# Tuning a helical minibinder against an HNH endonuclease

The binder covered a mixed surface of loops, strands and helices, where hydrophobic side chains and exposed backbone lay beside charged residues. That surface belonged to the target, a NUMOD4 motif-containing HNH endonuclease from Mycobacteriaceae.

Target sequence, possibly a single domain: MPNATAQESWRPIPGFEGFYDVSDQGRIRTVSRMVPTNGGQRRVAERIRTLDTNKAGYKIITLSKGGVRSVKSVHPLVLEAFVGPRPPGMEACHWDGDKGNNALSNLRWDTKRANEQDAVRVGARKLFADQAECPQGHERSEANTYRNPNTGAQMCRECSRIASRAWKAKHHPAREP

Starting binder, 78 residues forming two helices joined by a loop: MTIKEVKEYIKYFKAFIKRRKEILKALEEDKEYYKEQSKKGYPGAQYQLNQIESTKNAIKRKKALLKLFKEILKKLEQ

Backbone model:
């Protein structure tokens, strides 16, 4: 059937395992854990974190670990968690130029110089339906597109199906396509 | 369409093709890295591998549009 439903996937943010996860839709959540207080410990519940937007338009979040606060851009965290460490000389980039769309399928590792050039040229794309395919080469039909109402992210359903099949193959290795 | 609009589209298609050729080169240079990350269970690594074919296809589509718009411009400037 053409309507395979993608489930949002979560993975630990590298360097913050046990503290924060990032999703393949660009959301951040706390991991339930005990934290020290003056009088002992308290439980921090799992919750979806509200993201901020910096002046350049990127989604950011402040993460805390061991009393140290770090401001992180969300899009590199998605790639690091789902693809792996940043390759030398690469930055996290948005395929459609929408800095708020941090779905994994809209992100790539690429050179810093090329990312700056893409931002300058994004305006001309609005004159054409040149988004006939998602970055993974699947058709952008109404039947193959999900728009997340909470984030506004535009998701390719086939990419979600592929991620689901990869999860099943990893956890049920007897299956072969 | 005006001559000015057609010229802007031609400029855009040329820049798009050039940029996508650079991306394709980077993806192919890192292809083995993405294959290894996929074997390690990073589910997003397959998206990077799939972008090789999607980028080739995007280049093909924009080359076709570039050719078409160059013909349109030639006719408008007659």
């Amino acid at each position: 059937m053409p309507n395979a439903t993608a489930q949002e996937s979560w993975r630990p943010i590298p360097g913050f395992e046990g503290f924060y996860d990032v999703s393949d839709q660009g959301r951040i959540r706390t991991v339930s854990r005990m934290v020290p207080t003056n009088g002992g410990q308290r439980r921090v519940a799992e919750r979806i974190r509200t993201l901020d937007t910096n002046k350049a338009g990127y989604k950011i979040i402040t993460l805390s670990k061991g009393g140290v606060r770090s401001v992180k851009s969300v899009h590199p965290l998605v790639l690091e968690a789902f693809v792996g460490p940043r390759p030398p000389g690469m930055e996290a980039c948005h395929w459609d130029g929408d800095k708020g769309n941090n779905a994994l399928s809209n992100l790539r590792w690429d050179t810093k110089r090329a990312n700056e050039q893409d931002a300058v040229r994004v305006g001309a794309r609005k004159l054409f339906a040149d988004q006939a395919e998602c970055p993974q080469g699947h058709e952008r039909s109404e039947a193959n597109t999900y728009r997340n109402p909470n984030t506004g992210a535009q998701m390719c359903r086939e990419c979600s199906r592929i991620a689901s099949r990869a999860w099943k193959a990893k956890h049920h290795p007897a299956r072969e396509p | 369409m005006t001559i000015k609009e057609v010229k802007e589209y031609i400029k855009y298609f040329k820049a798009f093709i050039k940029r996508r050729k650079e991306i394709l080169k980077a993806l192919e240079e890192d292809k083995e890295y993405y294959k290894e990350q996929s074997k390690k269970g990073y589910p997003g690594a397959q998206y990077q591998l799939n972008q090789i074919e999607s980028t080739k296809n995007a280049i093909k589509r924009k080359k076709a549009l570039l050719k078409l718009f160059k013909e349109i411009l030639k006719k408008l400037e007659q």

All structures and binding effects described here were inferred by computation, and none was measured. Each round made substitutions in the template, the best design up to that point. Residues belong to the binder unless marked as the target's.

## Round 1

A26L + S38T + Y42F weakened the modelled interaction. Loop residue Y42 had rested on target A81 through G84, while A26 grazed target M90 and S38 had no stable partner. The variant could not be placed reliably, leaving the cause unclear.

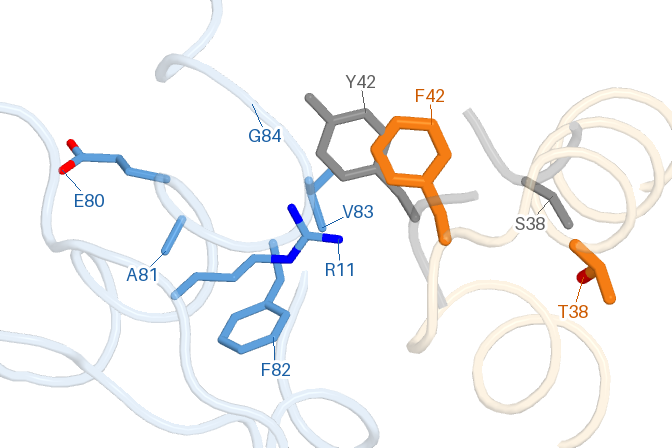
Y42F and S38T near target R11 and E80 through G84, with old side chains gray, new ones orange and target residues blue. Only one of the repeated predictions is pictured each time, with dashes for its possible hydrogen bonds; the text follows the consensus of the predictions, so the two can differ.

## Round 2

Y12H + Y33F was disfavored by the calculation, and its binding position was uncertain. In helix 1, Y12 had leaned on target A124 and R125, and Y33 had hydrogen-bonded to the backbone of target P85. Shrinking the first ring or removing the second's hydroxyl may have hurt.

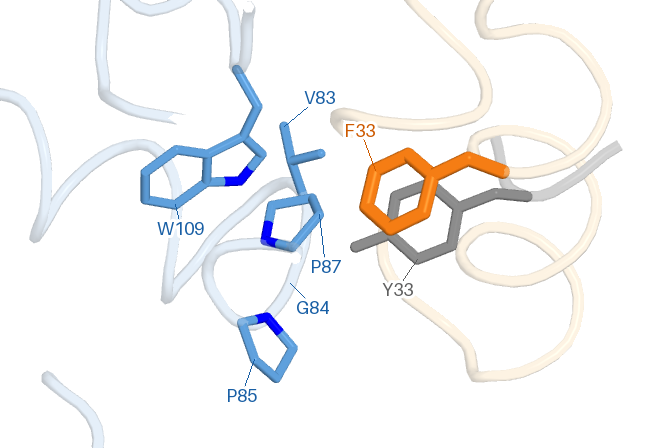
Y33F beside target V83, P85 and P87.

## Round 3

G41K + Q48D was computed to be unfavorable, with no dependable arrangement. Q48 in helix 2 had touched target V83 and hydrogen-bonded to the backbone of target L107. Aspartate is shorter and lacks a side-chain donor, while lysine may have constrained the loop at position 41.

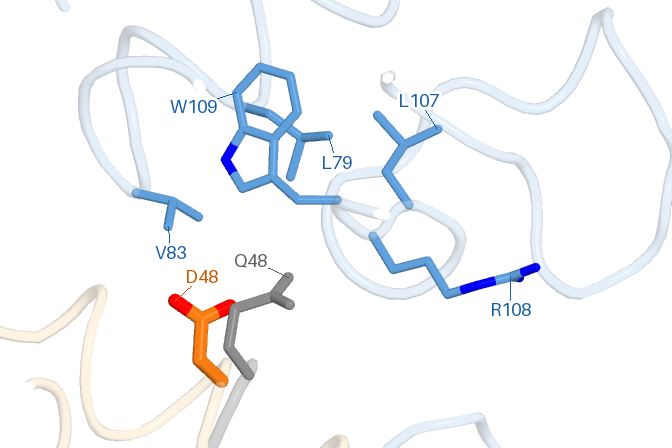
Q48D overlaid on the earlier pose, near target V83 and L107.

## Round 4

With Y12L + I23K + G44V, the modelled interaction got weaker. Y12 lost its ring, and a charge replaced I23, which had lain against target W95 and R108. Valine may also have crowded the backbone hydrogen bond from G44 to target F82. No trustworthy complex emerged to distinguish these possibilities.

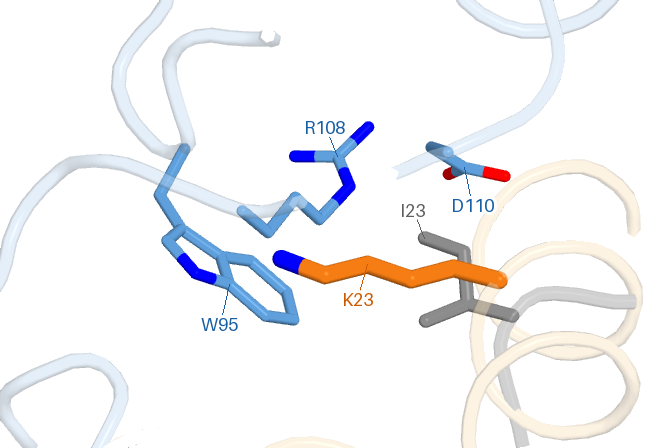
I23K overlaid on the earlier pose, near target W95, R108 and D110.

## Round 5

Y47H + N57A + F69M was disfavored by the calculation and left the placement unresolved. Of these helix 2 residues, only Y47 had steady contacts, against target L104, Q136 and C159. A smaller, more polar ring plausibly covered that patch less well.

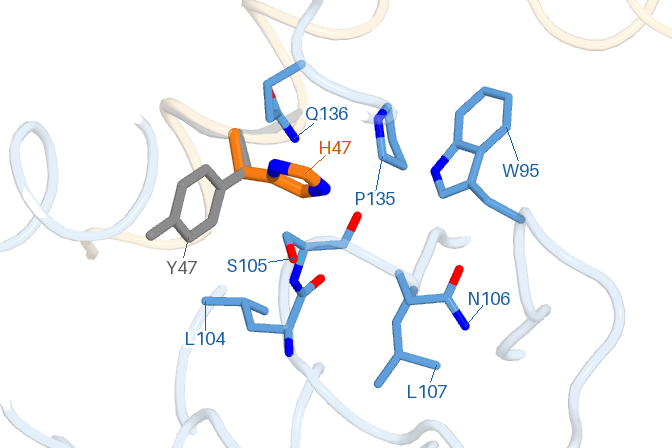
Y47H overlaid on the earlier pose, near target L104 and Q136.

## Round 6

A15E + K40F gave a weaker modelled interaction without a reliable geometry. Neither helix 1 residue had consistently touched the target, so the contacts offered no explanation.

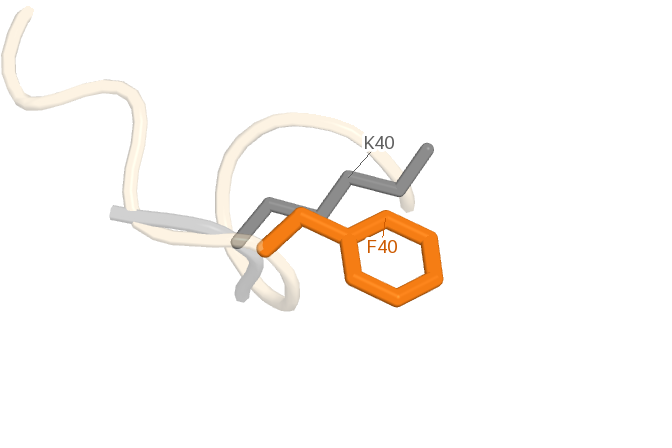
K40F overlaid on the earlier pose, with no target residue close enough to draw.

## Round 7

F13L + R19M + F69M was computed to be unfavorable, and docking became uncertain. Neither phenylalanine had a stable target partner, but R19 in helix 1 had formed salt bridges with target D110 and D118. Neutral methionine cannot make these, which may explain the decline.

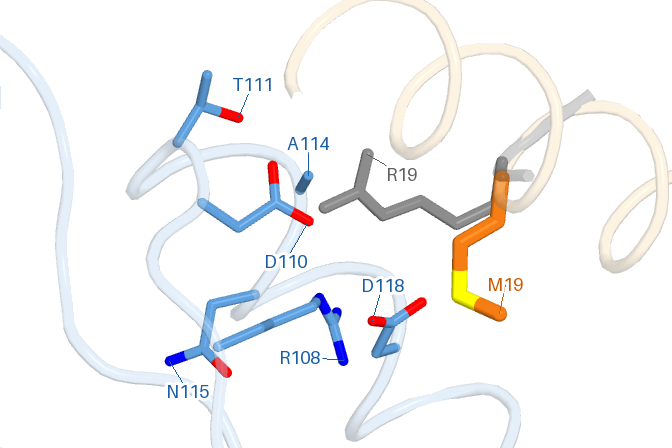
R19M overlaid on the earlier pose, near target D110, A114 and D118.

## Round 8

After R19Q + Y34K + N50Y, the modelled interaction was weaker and the complex poorly defined. Position 19 again lost its charge, lysine replaced the ring against target V83, and a bulkier residue replaced N50 beside target Q136. Any of these could have contributed.

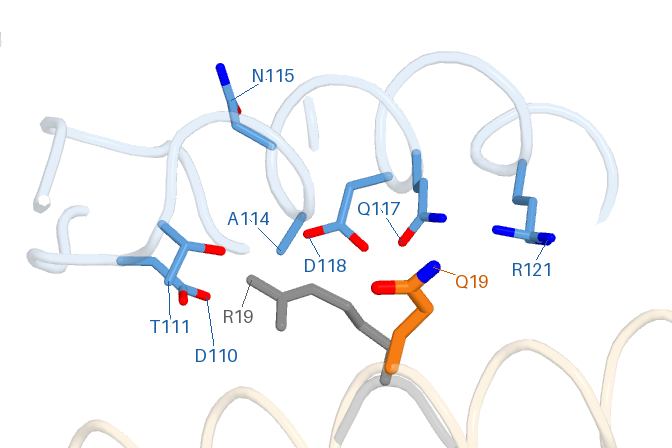
R19Q overlaid on the earlier pose, near target D110, A114 and D118.

## Round 9

R20E + Q51K was disfavored by the calculation, which found no convincing placement. Glutamate might have eased the repulsion between R20 and target R125. However, Q51 had sat on target W95, and a lysine there may have been repelled by nearby target R108.

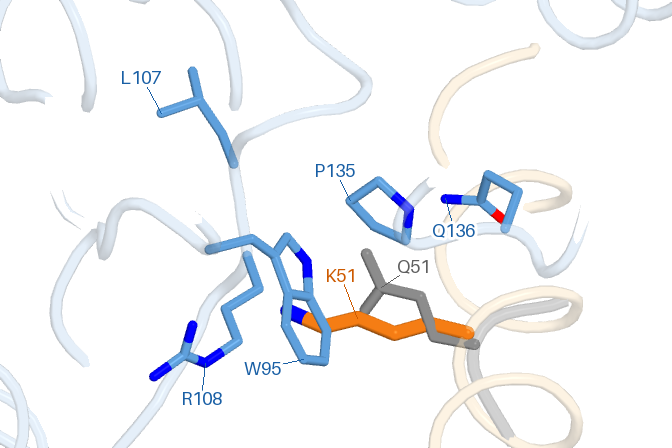
Q51K overlaid on the earlier pose, near target W95, L107 and R108.

## Round 10

I23E + Y42L weakened the modelled interaction and left its geometry in doubt. Burying a carboxylate against target W95 would probably be costly, and leucine offered no flat ring to the patch around target F82. The starting design remained the template.

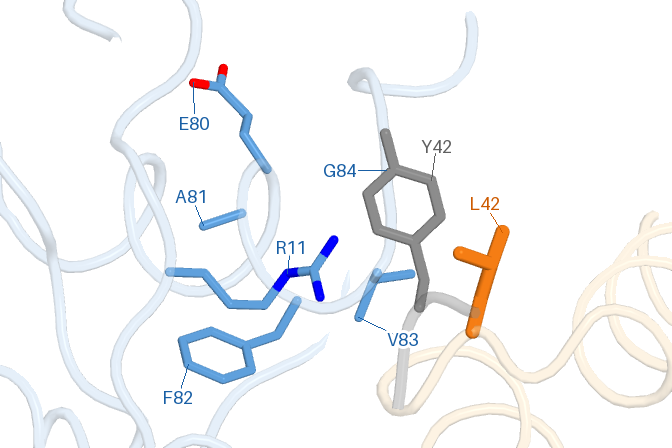
Y42L overlaid on the earlier pose, near target A81, F82 and V83.

## Round 11

A26L + D30Y made the modelled interaction far stronger, and this variant became the template. Both helix 1 residues had only skimmed the surface. Now L26 reached target M90 and D110, and Y30 lay against target P87 and M90, whose nonpolar side chains suit an aromatic ring better than a carboxylate.

Elsewhere, R61 gained a salt bridge to target D130, while Y33 slipped off target P87. This round alone could not divide the credit between the substitutions.

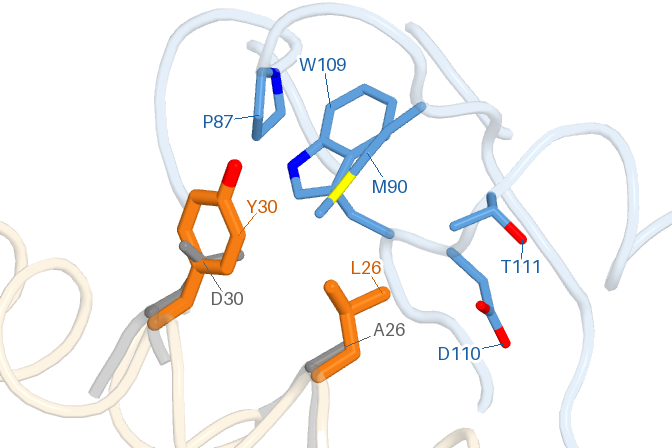
A26L and D30Y beside target P87, M90 and D110.

## Round 12

E8N + R19H + L26I was strongly disfavored by the calculation. H19 hydrogen-bonded to target D118 but lacked arginine's salt bridge to target D110. I26 kept target M90 while trading target D110 for T111, and position 8 lost its faint contacts. The hydrogen bond from Y9 to target R125 also vanished, suggesting a disturbance along helix 1.

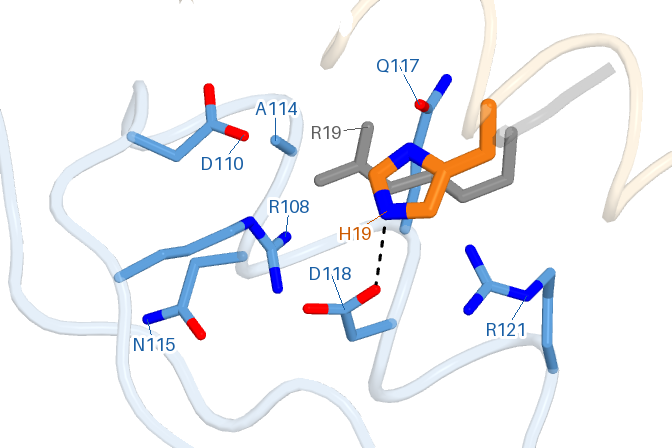
R19H beside target D110, A114, D118 and R121.

## Round 13

L27F + R61Y was computed to be highly unfavorable. F27 rested on target W95, which leucine had only brushed, but Y61 in helix 2 found no steady partner and the binder shifted. Losing the salt bridges from R61 to target D130 and E133 probably outweighed the added packing.

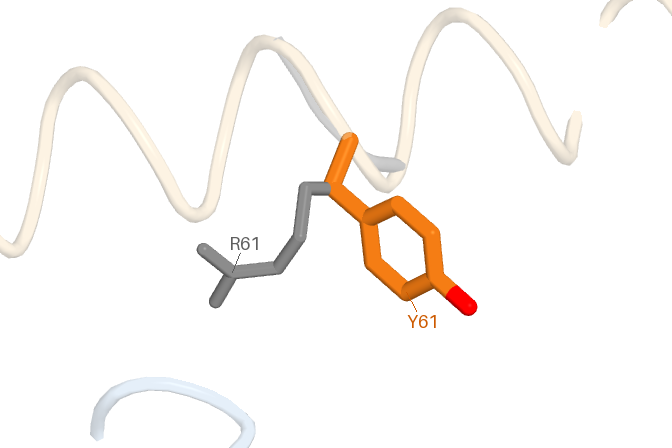
R61Y with the old binder overlaid on the new pose and no target residue close enough to draw.

## Round 14

With L26F + L27F + Y33H, the modelled interaction became much weaker. F26 kept target D110 but lost target M90, F27 met target W95 and R108, and position 33 remained marginal. The binder moved, and Y9 lost its hydrogen bond to target R125. The adjacent phenylalanines may have been too bulky for the previous fit.

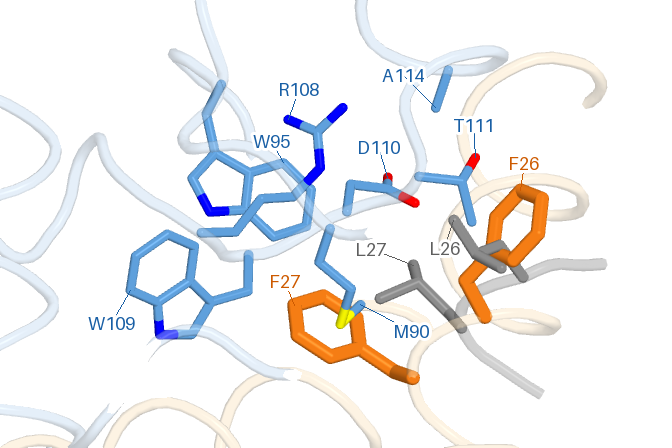
L26F and L27F beside target M90, W95, R108 and D110.

## Round 15

L26A + S38T + Y42F was favored by the calculation and became the template. The restored A26 still touched target D110, and T38 made no lasting contact. F42 kept target F82 and V83 while exchanging target A81 and G84 for R11. Y30 gained packing and a backbone hydrogen bond at target P88, although G41 and N50 lost hydrogen bonds.

S38T + Y42F had also appeared in the disfavored round 1, alongside L26 and D30, so the surrounding sequence seemed to matter. Leucine at position 26 was evidently dispensable here, pointing to Y30 as the lasting gain from round 11.

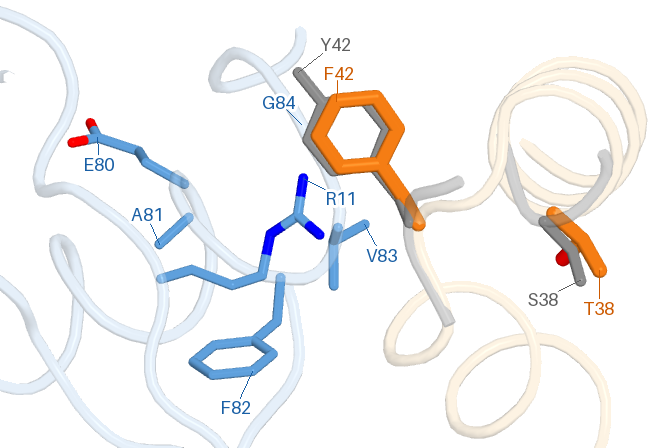
Y42F and S38T near target R11, F82 and V83.

## Round 16

R19V + E22D + T55H was computed to be very unfavorable, and no credible binding position emerged. R19 had rested on target A114, E22 had no steady partner, and T55 had grazed target W95. Valine and aspartate both suit helices poorly and may have destabilized helix 1.

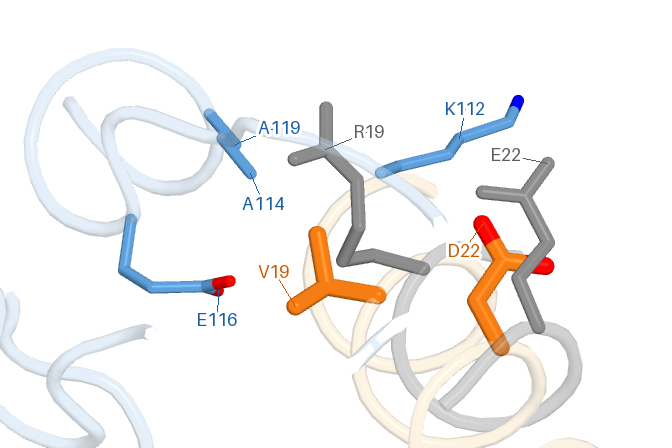
R19V and E22D overlaid on the earlier pose, near target K112, A114 and E116.

## Round 17

Y12I + Q48I + A58H left the modelled interaction far weaker, so the template stood. I48 still touched target V83 but could not hydrogen-bond to the backbone of target L107. Position 12 traded target V122 and L127 for F128. H58 added hydrogen bonds to target E133 and G137, which apparently did not compensate.

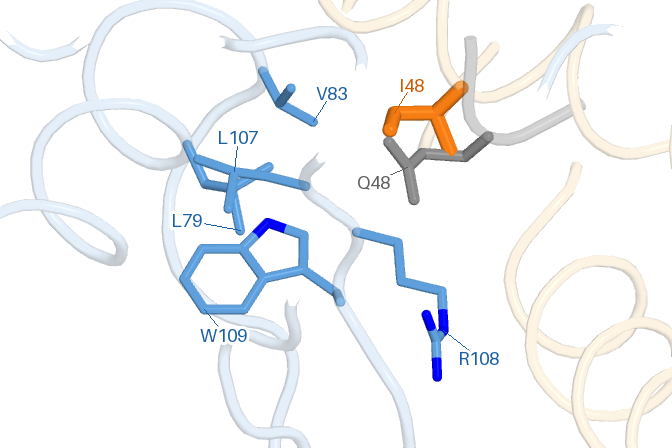
Q48I beside target V83, L107 and W109.

## The final design

The best design came from round 15. It carried D30Y + S38T + Y42F relative to the start, with a confidently predicted interface and a far stronger modelled interaction.

Final sequence: MTIKEVKEYIKYFKAFIKRRKEILKALEEYKEYYKEQTKKGFPGAQYQLNQIESTKNAIKRKKALLKLFKEILKKLEQ

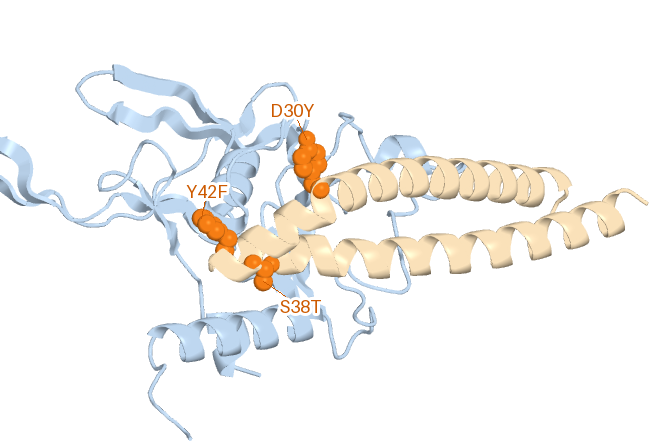
The final complex, with the target pale blue, the binder pale orange and side chains differing from the start as orange spheres.

## What this target wants from a binder

The predictions favored aromatic cover for the target's nonpolar patches: Y30 on target P87, P88 and M90, Y34 and F42 around target V83, Y12 on target V122 and L127, and Y47 on target L104. Aliphatic I23 and L27 lay against target W95, while a small residue sufficed at position 26.

The favored design also kept polar anchors. Y33, Q37, G44, Q48, Q51 and S54 hydrogen-bonded to the target backbone, Y9 to target R125, and positive R61 paired with target D130 and E133. Arginine remained the preference at position 19, although its salt bridges were absent from the final model.

The calculations disfavored variants with charges at positions 23, 48 or 51, extra bulk at 27 or 44, or replacements for Y12, R19, Q48 or R61. Because substitutions always came in groups, these preferences remain inferences about individual positions.